Mutating a helical minibinder against a Planctomycetota phosphoesterase

The site on this Planctomycetota phosphoesterase is built mostly from loops, which display several arginines, exposed backbone groups and a few nonpolar side chains. Such a surface poses a problem of balance, because a binder must compete with water for the polar groups while fitting closely around the nonpolar ones. All structures here are computed, and every change in binding reflects a model's assessment of the predicted interface, not a measurement.

Target sequence: MGDGSDLPTGLLGIVSDTHDNEAAVAQAVTILRQRGVRDLVHCGDVIVASTLELFRGFRFRVCLGNNDSARELSAAADRLGGAYAERLDLKIGGKRIFVAHGDREGPLEKALKSGDFDYVLYGHSHRRDDRRIGRTRLINPGALYRAVSHTFALLDLATDQLETIEVD

Starting binder, 63 residues: QRPRISEADFRRLARAVLERIRRLRAAGASDDEIQEFANRAFDVLERLGRSASELERFLREER

Predicted starting complex, target first:
């Protein structure tokens, strides 16, 4: 057992736009658990609150998508020990991370222009994205619904390595 | 309001979507460009009473 000085620097699971595809989410979660991931972010459009049950055991955060019921998802997240917010401003592994769904351009644009964030994570478009805007890395993990390929991402916050993983 | 298209009509349209995706890939289209086309196809099929999951399953099974 480590003494705290050996704690991992941060592996972050990033999923988005899962809607009602719990089978794809289960596959993604299985892979994330096998990789030893503890931190999980959902970039919005959860839709079906029961999907959050699959995140049990993660330190998870979920942001509001345009198709979400804020009341239902916030209640489910609270019950499961996760967090739900319209937008997220996180510190994980010494990195500052902004998360918004992306259905409204304003919040993402403001976060990018600020230069305050190491990462900005979003969803909504169902398209993967990996770009550098100034000091900030802008990432969309793709979607687990309405996509030719279902993808999610694994980000090593210590090394800045991003892996995109496809599931069925 | 809108009637759901038949299984036969759905399969015909889904095949056309798949063939277009194959052509886009052969022409060097990016994953982004392919997904952008697919988003429009999903929209059309949903307006015709078919779920996104039905198209996804078709595309996956024909890979």
């Amino acid at each position: 057992m480590g003494d705290g000085s050996d704690l991992p620097t941060g592996l972050l699971g990033i999923v988005s736009d899962t809607h009602d595809n719990e089978a794809a989410v289960a596959q993604a979660v299985t892979i994330l658990r096998q990789r030893g991931v503890r931190d999980l972010v959902h970039c919005g459009d959860v839709i079906v609150a029961s999907t959050l049950e699959l995140f049990r055991g993660f330190r998870f955060r979920v942001c509001l998508g345009n198709n979400d019921s804020a009341r239902e998802l916030s209640a489910a997240a609270d019950r499961l020990g996760g967090a739900y917010a319209e937008r997220l401003d996180l510190k994980i592994g010494g990195k500052r991370i902004f998360v918004a769904h992306g259905d409204r351009e304003g919040p993402l644009e403001k976060a990018l222009k600020s230069g305050d964030f190491d990462y900005v994570l979003y969803g909504h478009s169902h398209r993967r994205d990996d770009r550098r805007i100034g000091r900030t890395r802008l990432i969309n993990p793709g979607a687990l619904y309405r996509a030719v390929s279902h993808t999610f991402a694994l980000l090593d916050l210590a090394t800045d390595q991003l892996e995109t993983i496809e599931v069925d | 309001q809108r009637p759901r298209i038949s299984e036969a009509d759905f399969r015909r349209l889904a095949r056309a979507v798949l063939e277009r995706i194959r052509r886009l890939r052969a022409a060097g289209a990016s994953d982004d460009e392919i997904q952008e086309f697919a988003n429009r196809a999903f929209d059309v099929l949903e307006r015709l009473g078919r779920s996104a999951s039905e198209l996804e399953r078709f595309l996956r099974e024909e890979r």

The binder meets the target mainly through its second and third helices. All mutations are in the binder, and each trial is compared with the template, meaning the best design up to that point.

Trial 1 combines Asp32Glu, Glu36Lys and Glu56Gln. In helix 2, Asp32 rests against target Arg127 and Glu36 forms a salt bridge with it. Glu56, in helix 3, hydrogen bonds to target His150 and to the backbone of Arg146 and Ala147. With these mutations, the binder is predicted to hold the target less firmly, and no reliable binding geometry emerges. Lysine may repel the arginine, and glutamine may be a poorer hydrogen bond acceptor than glutamate, but the effects cannot be separated.

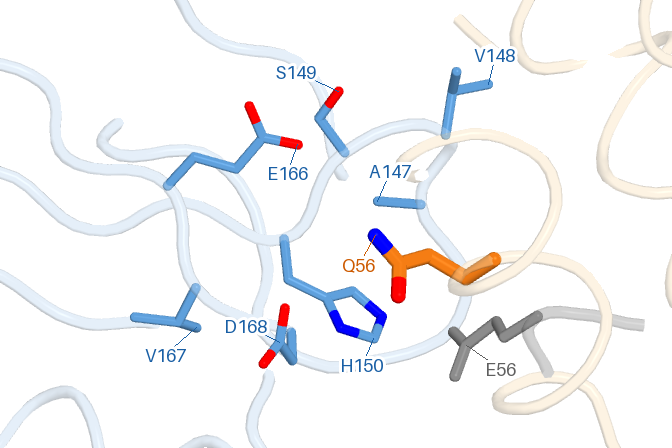
Glu56Gln near target Ala147, His150 and Glu166, with the old side chain in gray, the new one in orange and target residues in blue. Each close-up shows one of several predicted models, with close polar atoms joined by dashes; the description keeps to bonds found in a majority of the models.

Trial 2 combines Phe42Tyr, Ala52Gly and Ser53Asn. Phe42, in helix 2, lies against target Arg146 and Ala147. In helix 3, Ala52 contacts target Tyr145 and Arg146, while Ser53 grazes target Asp20 and Tyr145. Calculations indicate that the set disfavors complex formation, and the binder's placement becomes uncertain. The added hydroxyl or the lost alanine methyl could disturb the fit around Arg146, although no one mutation can be blamed from this trial.

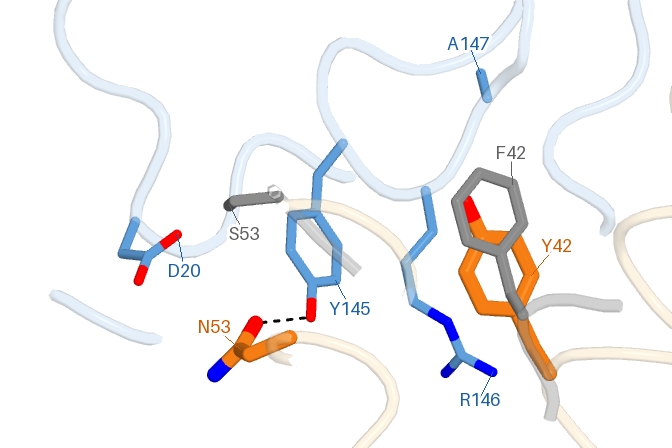
Phe42Tyr and Ser53Asn with target Asp20, Tyr145, Arg146 and Ala147.

Trial 3 makes Glu46Lys alone, at a helix 2 residue that forms a salt bridge with target Arg146. The variant probably binds worse, according to the prediction, and has no dependable docked structure. The likely cause is charge reversal, which turns an attraction to the arginine into a repulsion.

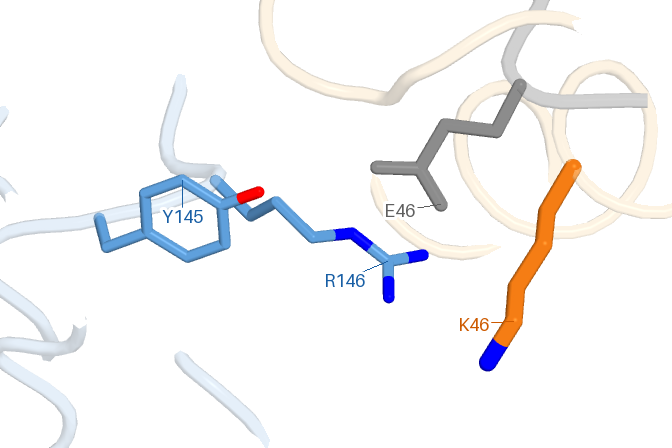
Glu46Lys beside target Tyr145 and Arg146.

Trial 4 makes Phe42Glu, replacing the ring that covers target Arg146 and Ala147. For predicted binding, the mutation is harmful, and the model cannot settle on a complex. An acid might seem to suit an arginine, but binder Asp43 and Glu46 already pair with this one. Position 42 appears to supply nonpolar surface, which glutamate largely lacks.

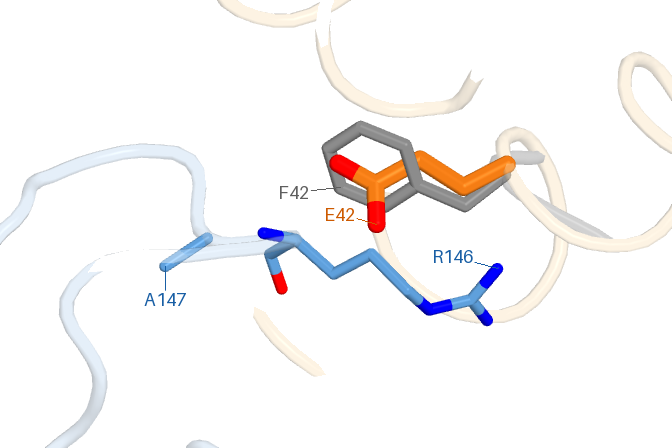
Phe42Glu, superimposed on the template's pose, with target Arg146 and Ala147.

Trial 5 makes Asp32Tyr, where the aspartate leans on target Arg127. Computed binding places the variant about level with the template. Tyr32 keeps the contact with Arg127 and adds a hydrogen bond to it, which suggests that a neutral polar side chain can stand in for the acid. The mutation is not carried forward.

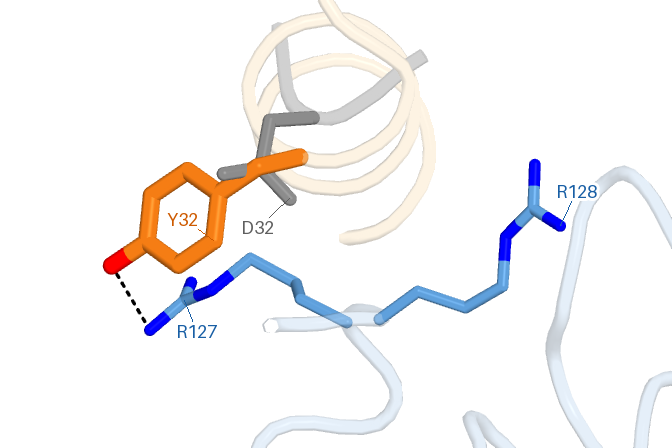
Asp32Tyr with target Arg127 and Arg128.

Trial 6 makes Ile21Tyr in helix 1, where the isoleucine only brushes target Val148. Relative to the template, the variant is predicted to bind more weakly, with no well-defined pose. So light a contact does not explain the loss. The larger ring may crowd the valine or disturb the packing of the binder's own helices.

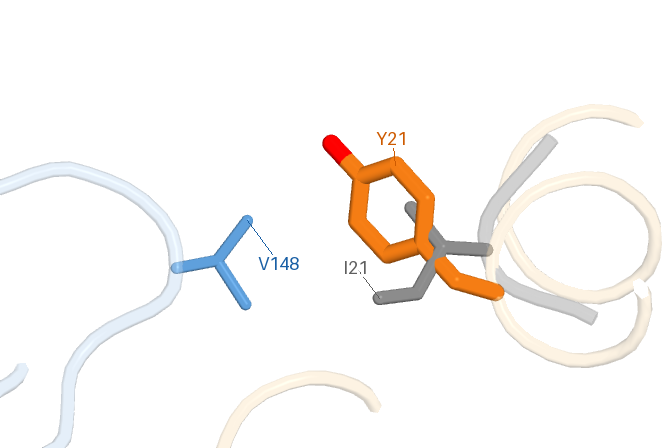
Ile21Tyr near target Val148.

Trial 7 makes Phe42Tyr by itself, adding a hydroxyl to the ring that faces target Arg146 and Ala147. The modelled binder holds the target less firmly, and its position is unresolved. This mutation is therefore unfavorable even without its partners from trial 2. Together with Phe42Glu, it suggests a snug site that tolerates polar atoms poorly.

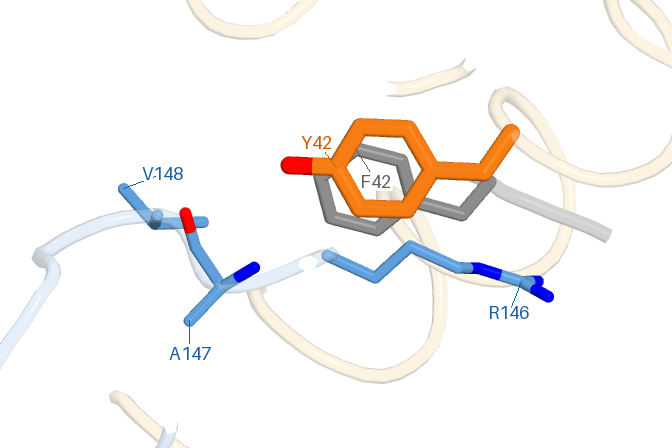
Phe42Tyr with target Arg146, Ala147 and Val148.

Trial 8 combines Arg25Lys, Asp32Leu and Arg60Lys. Arg25, in helix 1, skims target Val148, Asp32 contacts target Arg127, and Arg60, in helix 3, has no persistent partner on the target. Calculations indicate that the combination disfavors complex formation, and they yield no trustworthy arrangement of the chains. Unlike aspartate or tyrosine, leucine has no side-chain group that can hydrogen bond to Arg127, but either lysine could also contribute.

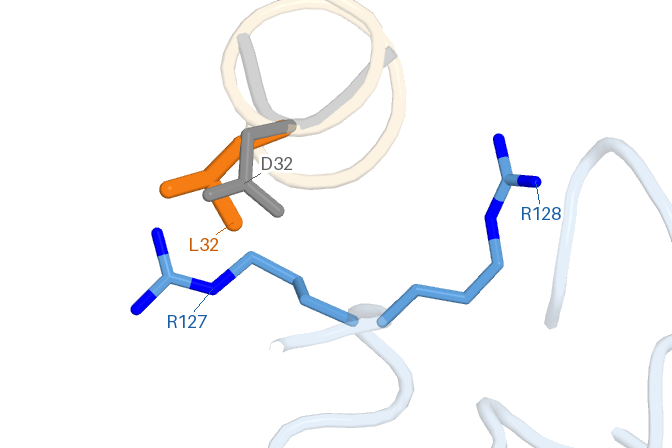
Asp32Leu, overlaid on the template's pose, with target Arg127 and Arg128.

Trial 9 makes Glu56Tyr, replacing the carboxylate that hydrogen bonds to target His150 and the backbone of Arg146 and Ala147. The variant is expected to bind worse, and the model gives it no secure placement. A bulky phenol probably cannot reproduce the way a carboxylate gathers neighboring hydrogen bond donors.

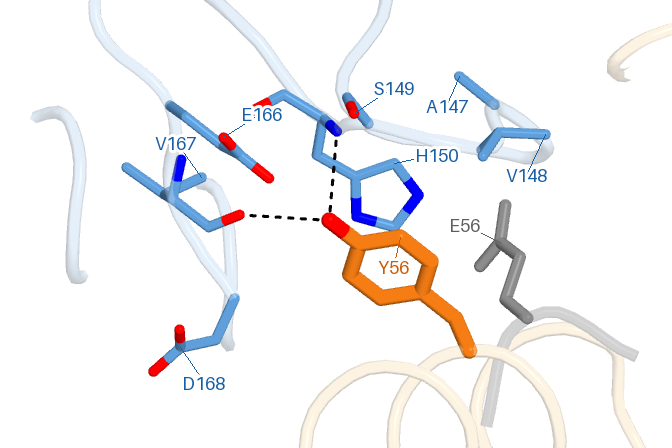
Glu56Tyr near target Ala147, Val148 and His150.

Trial 10 combines Asp31Glu, Glu36Tyr and Glu62Asn. In helix 2, Asp31 forms a salt bridge with target Arg128 and Glu36 with target Arg127, whereas Glu62, in helix 3, makes no lasting target contact. For predicted binding, the combination is highly beneficial, and it becomes the template. Glu31 lies against Arg128 and Tyr36 against Arg127, neither with a salt bridge, and Asn62 stays out of contact. An aromatic ring can pair well with an arginine at a lower cost of shedding water than an acid pays. However, the contacts alone do not explain a gain this large, and no mutation is isolated.

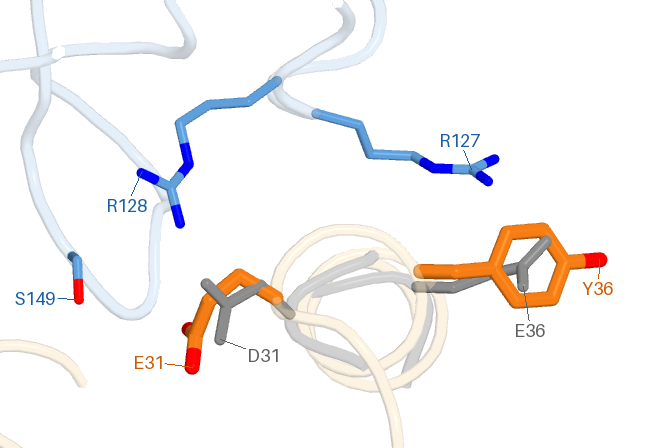
Asp31Glu and Glu36Tyr with target Arg127, Arg128 and Ser149.

Trial 11 combines Tyr36Phe, Asn39Tyr and Phe42Leu, all in helix 2. Tyr36 contacts target Arg127, Asn39 hydrogen bonds to the backbone of target Ser125 and through its own backbone to Arg146, and Phe42 covers target Arg146 and Ala147. Computed binding places the variant far below the template, without a credible pose. Exchanging a compact amide for a large ring next to the target backbone is a plausible cause, although the lost hydroxyl at 36 and the lost ring at 42 may also matter.

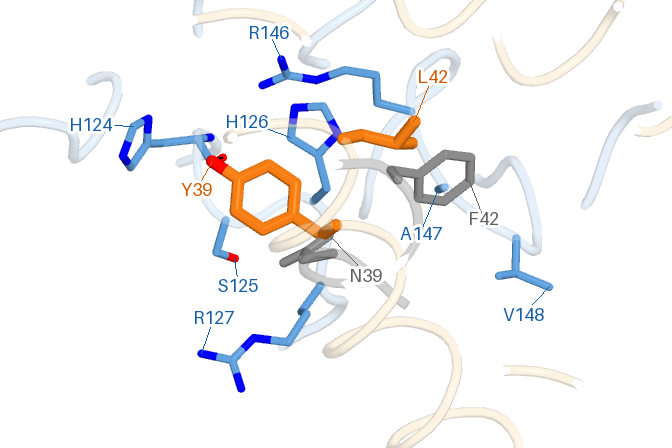
Asn39Tyr and Phe42Leu with target Ser125, Arg127, Arg146 and Ala147.

Trial 12 combines Arg25Lys, Asp43Val and Glu46Ile. Arg25 has marginal contact with target Val148, and Asp43 and Glu46 each form a salt bridge with target Arg146. Against the template, the variant is predicted to bind far more weakly, and its docking is indeterminate. The likeliest explanation is that Arg146 loses its acidic partners, in keeping with trial 3. Valine and isoleucine also branch close to the backbone, which can make a helix less stable.

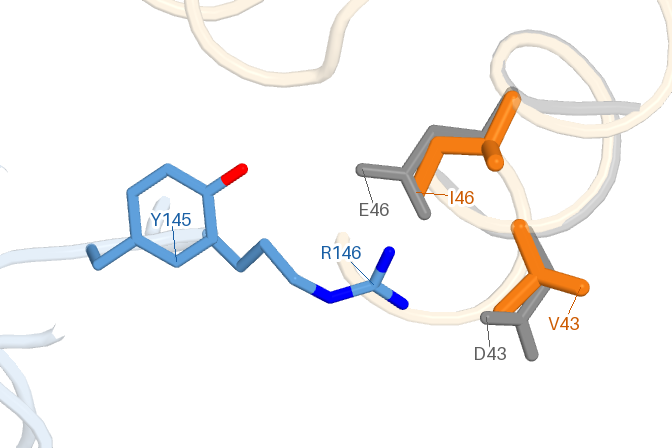
Asp43Val and Glu46Ile, superimposed on the template's pose, with target Tyr145 and Arg146.

Trial 13 combines Arg20Glu, Ile34Val and Ala38Gly. Arg20, in helix 1, has no stable target contact, while Ile34 and Ala38, in helix 2, just reach target Val148. With these mutations, the binder is predicted to hold the target more firmly, and all three enter the template. Val34 now sits against Val148, Gly38 still only grazes it, and Glu20 makes no steady contact. Elsewhere, binder Arg60 gains a contact with target Asp168. Smaller side chains may let the valine nestle closer, though the gain belongs to the set as a whole.

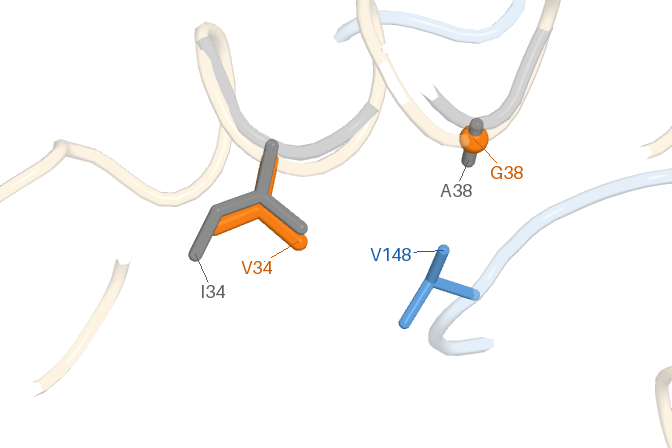
Ile34Val and Ala38Gly around target Val148.

Trial 14 combines Gly38Glu, Leu59Phe and Arg60Met. Gly38 and the helix 3 residue Leu59 lightly touch target Val148, and Arg60 lies against target Asp168. Calculations indicate that the set strongly disfavors complex formation, leaving no convincing bound geometry. Glutamate and phenylalanine could crowd the valine, and methionine removes a positive charge beside the aspartate. Their separate contributions are unknown.

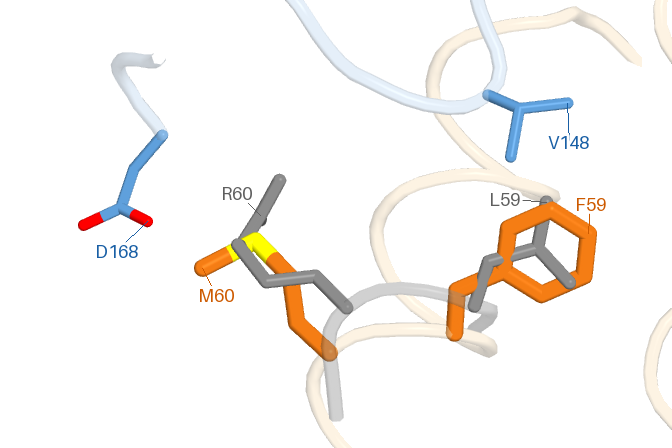
Leu59Phe and Arg60Met, overlaid on the template's pose, with target Val148 and Asp168.

Trial 15 makes Asp32Ser. In the current template, Asp32 both rests on target Arg127 and forms a salt bridge with it. The variant probably binds better, according to the prediction, and becomes the template. Ser32 hydrogen bonds to Arg127 through both its side chain and its backbone, and also to the backbone of target Arg128. Binder Gln35 gains a contact with target His126. Since tyrosine bonded to Arg127 without a gain in the earlier template, the advantage may come from a hydroxyl on a short side chain, which lets the helix approach the loop closely.

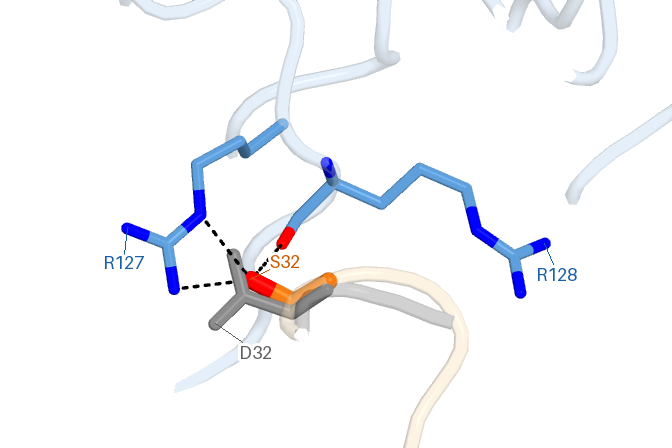
Asp32Ser with target Arg127 and Arg128.

Trial 16 combines Ile21Met, Phe42Trp and Glu46Arg. Ile21 now sits against target Val148, Phe42 contacts target Arg146 and Ala147, and Glu46 pairs with Arg146. For predicted binding, the combination is very harmful, and the complex cannot be modelled with confidence. Arginine repeats the charge reversal of trial 3, and tryptophan may be too large for its site, but neither these nor the methionine can be judged separately.

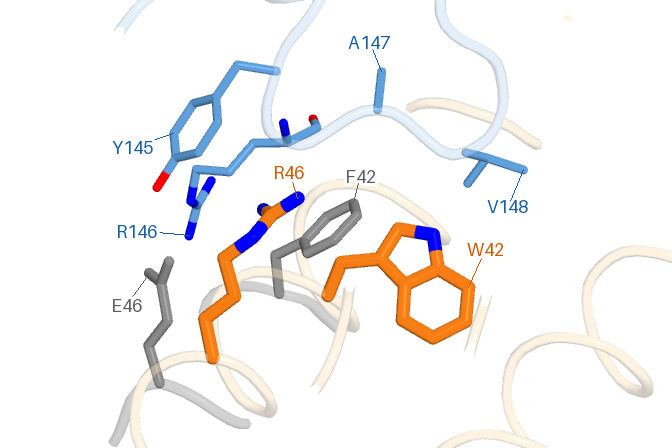
Phe42Trp and Glu46Arg, superimposed on the template's pose, with target Tyr145, Arg146, Ala147 and Val148.

The best design overall comes from trial 15 and carries Arg20Glu, Asp31Glu, Asp32Ser, Ile34Val, Glu36Tyr, Ala38Gly and Glu62Asn. It is predicted to bind far better than the starting binder, with a confidently modelled interface.

Final binder: QRPRISEADFRRLARAVLEEIRRLRAAGASESEVQYFGNRAFDVLERLGRSASELERFLRENR

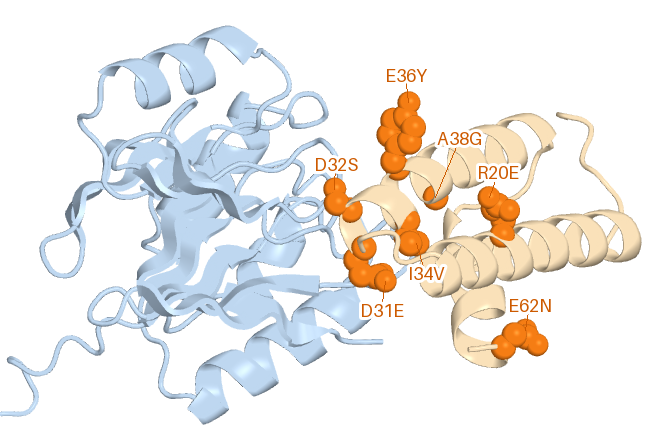
The final complex, with the target in pale blue, the binder in pale orange and side chains that differ from the start as orange spheres.

The predictions favor a binder that treats the target's arginines differently. Around target Arg146, they favor acids at binder positions 43 and 46, phenylalanine at 42 and alanine at 52. At target Arg127 and Arg128, salt bridges appear dispensable: the preferred design has a small hydrogen-bonding serine at 32, with tyrosine at 36 and glutamate at 31, the latter pair supported only as part of a combination.

Binder Gln35, Asn39 and Glu56 provide polar side chains that bond to the target's loop backbone, with Glu56 also engaging His150, although Gln35 is never varied. Target Val148 is best accommodated by aliphatic residues at binder positions 21, 34 and 59, with little bulk at 38. At the edge, binder Arg60 meets target Asp168, and binder Arg63 pairs with target Glu166 and Asp168. The predictions argue against positive charge at 46, polar replacements at 42 and a bulky ring at 21 or 56. More tentatively, they also disfavor nonpolar substitutes for the acids facing Arg146 and larger side chains at 38, 39 and 59.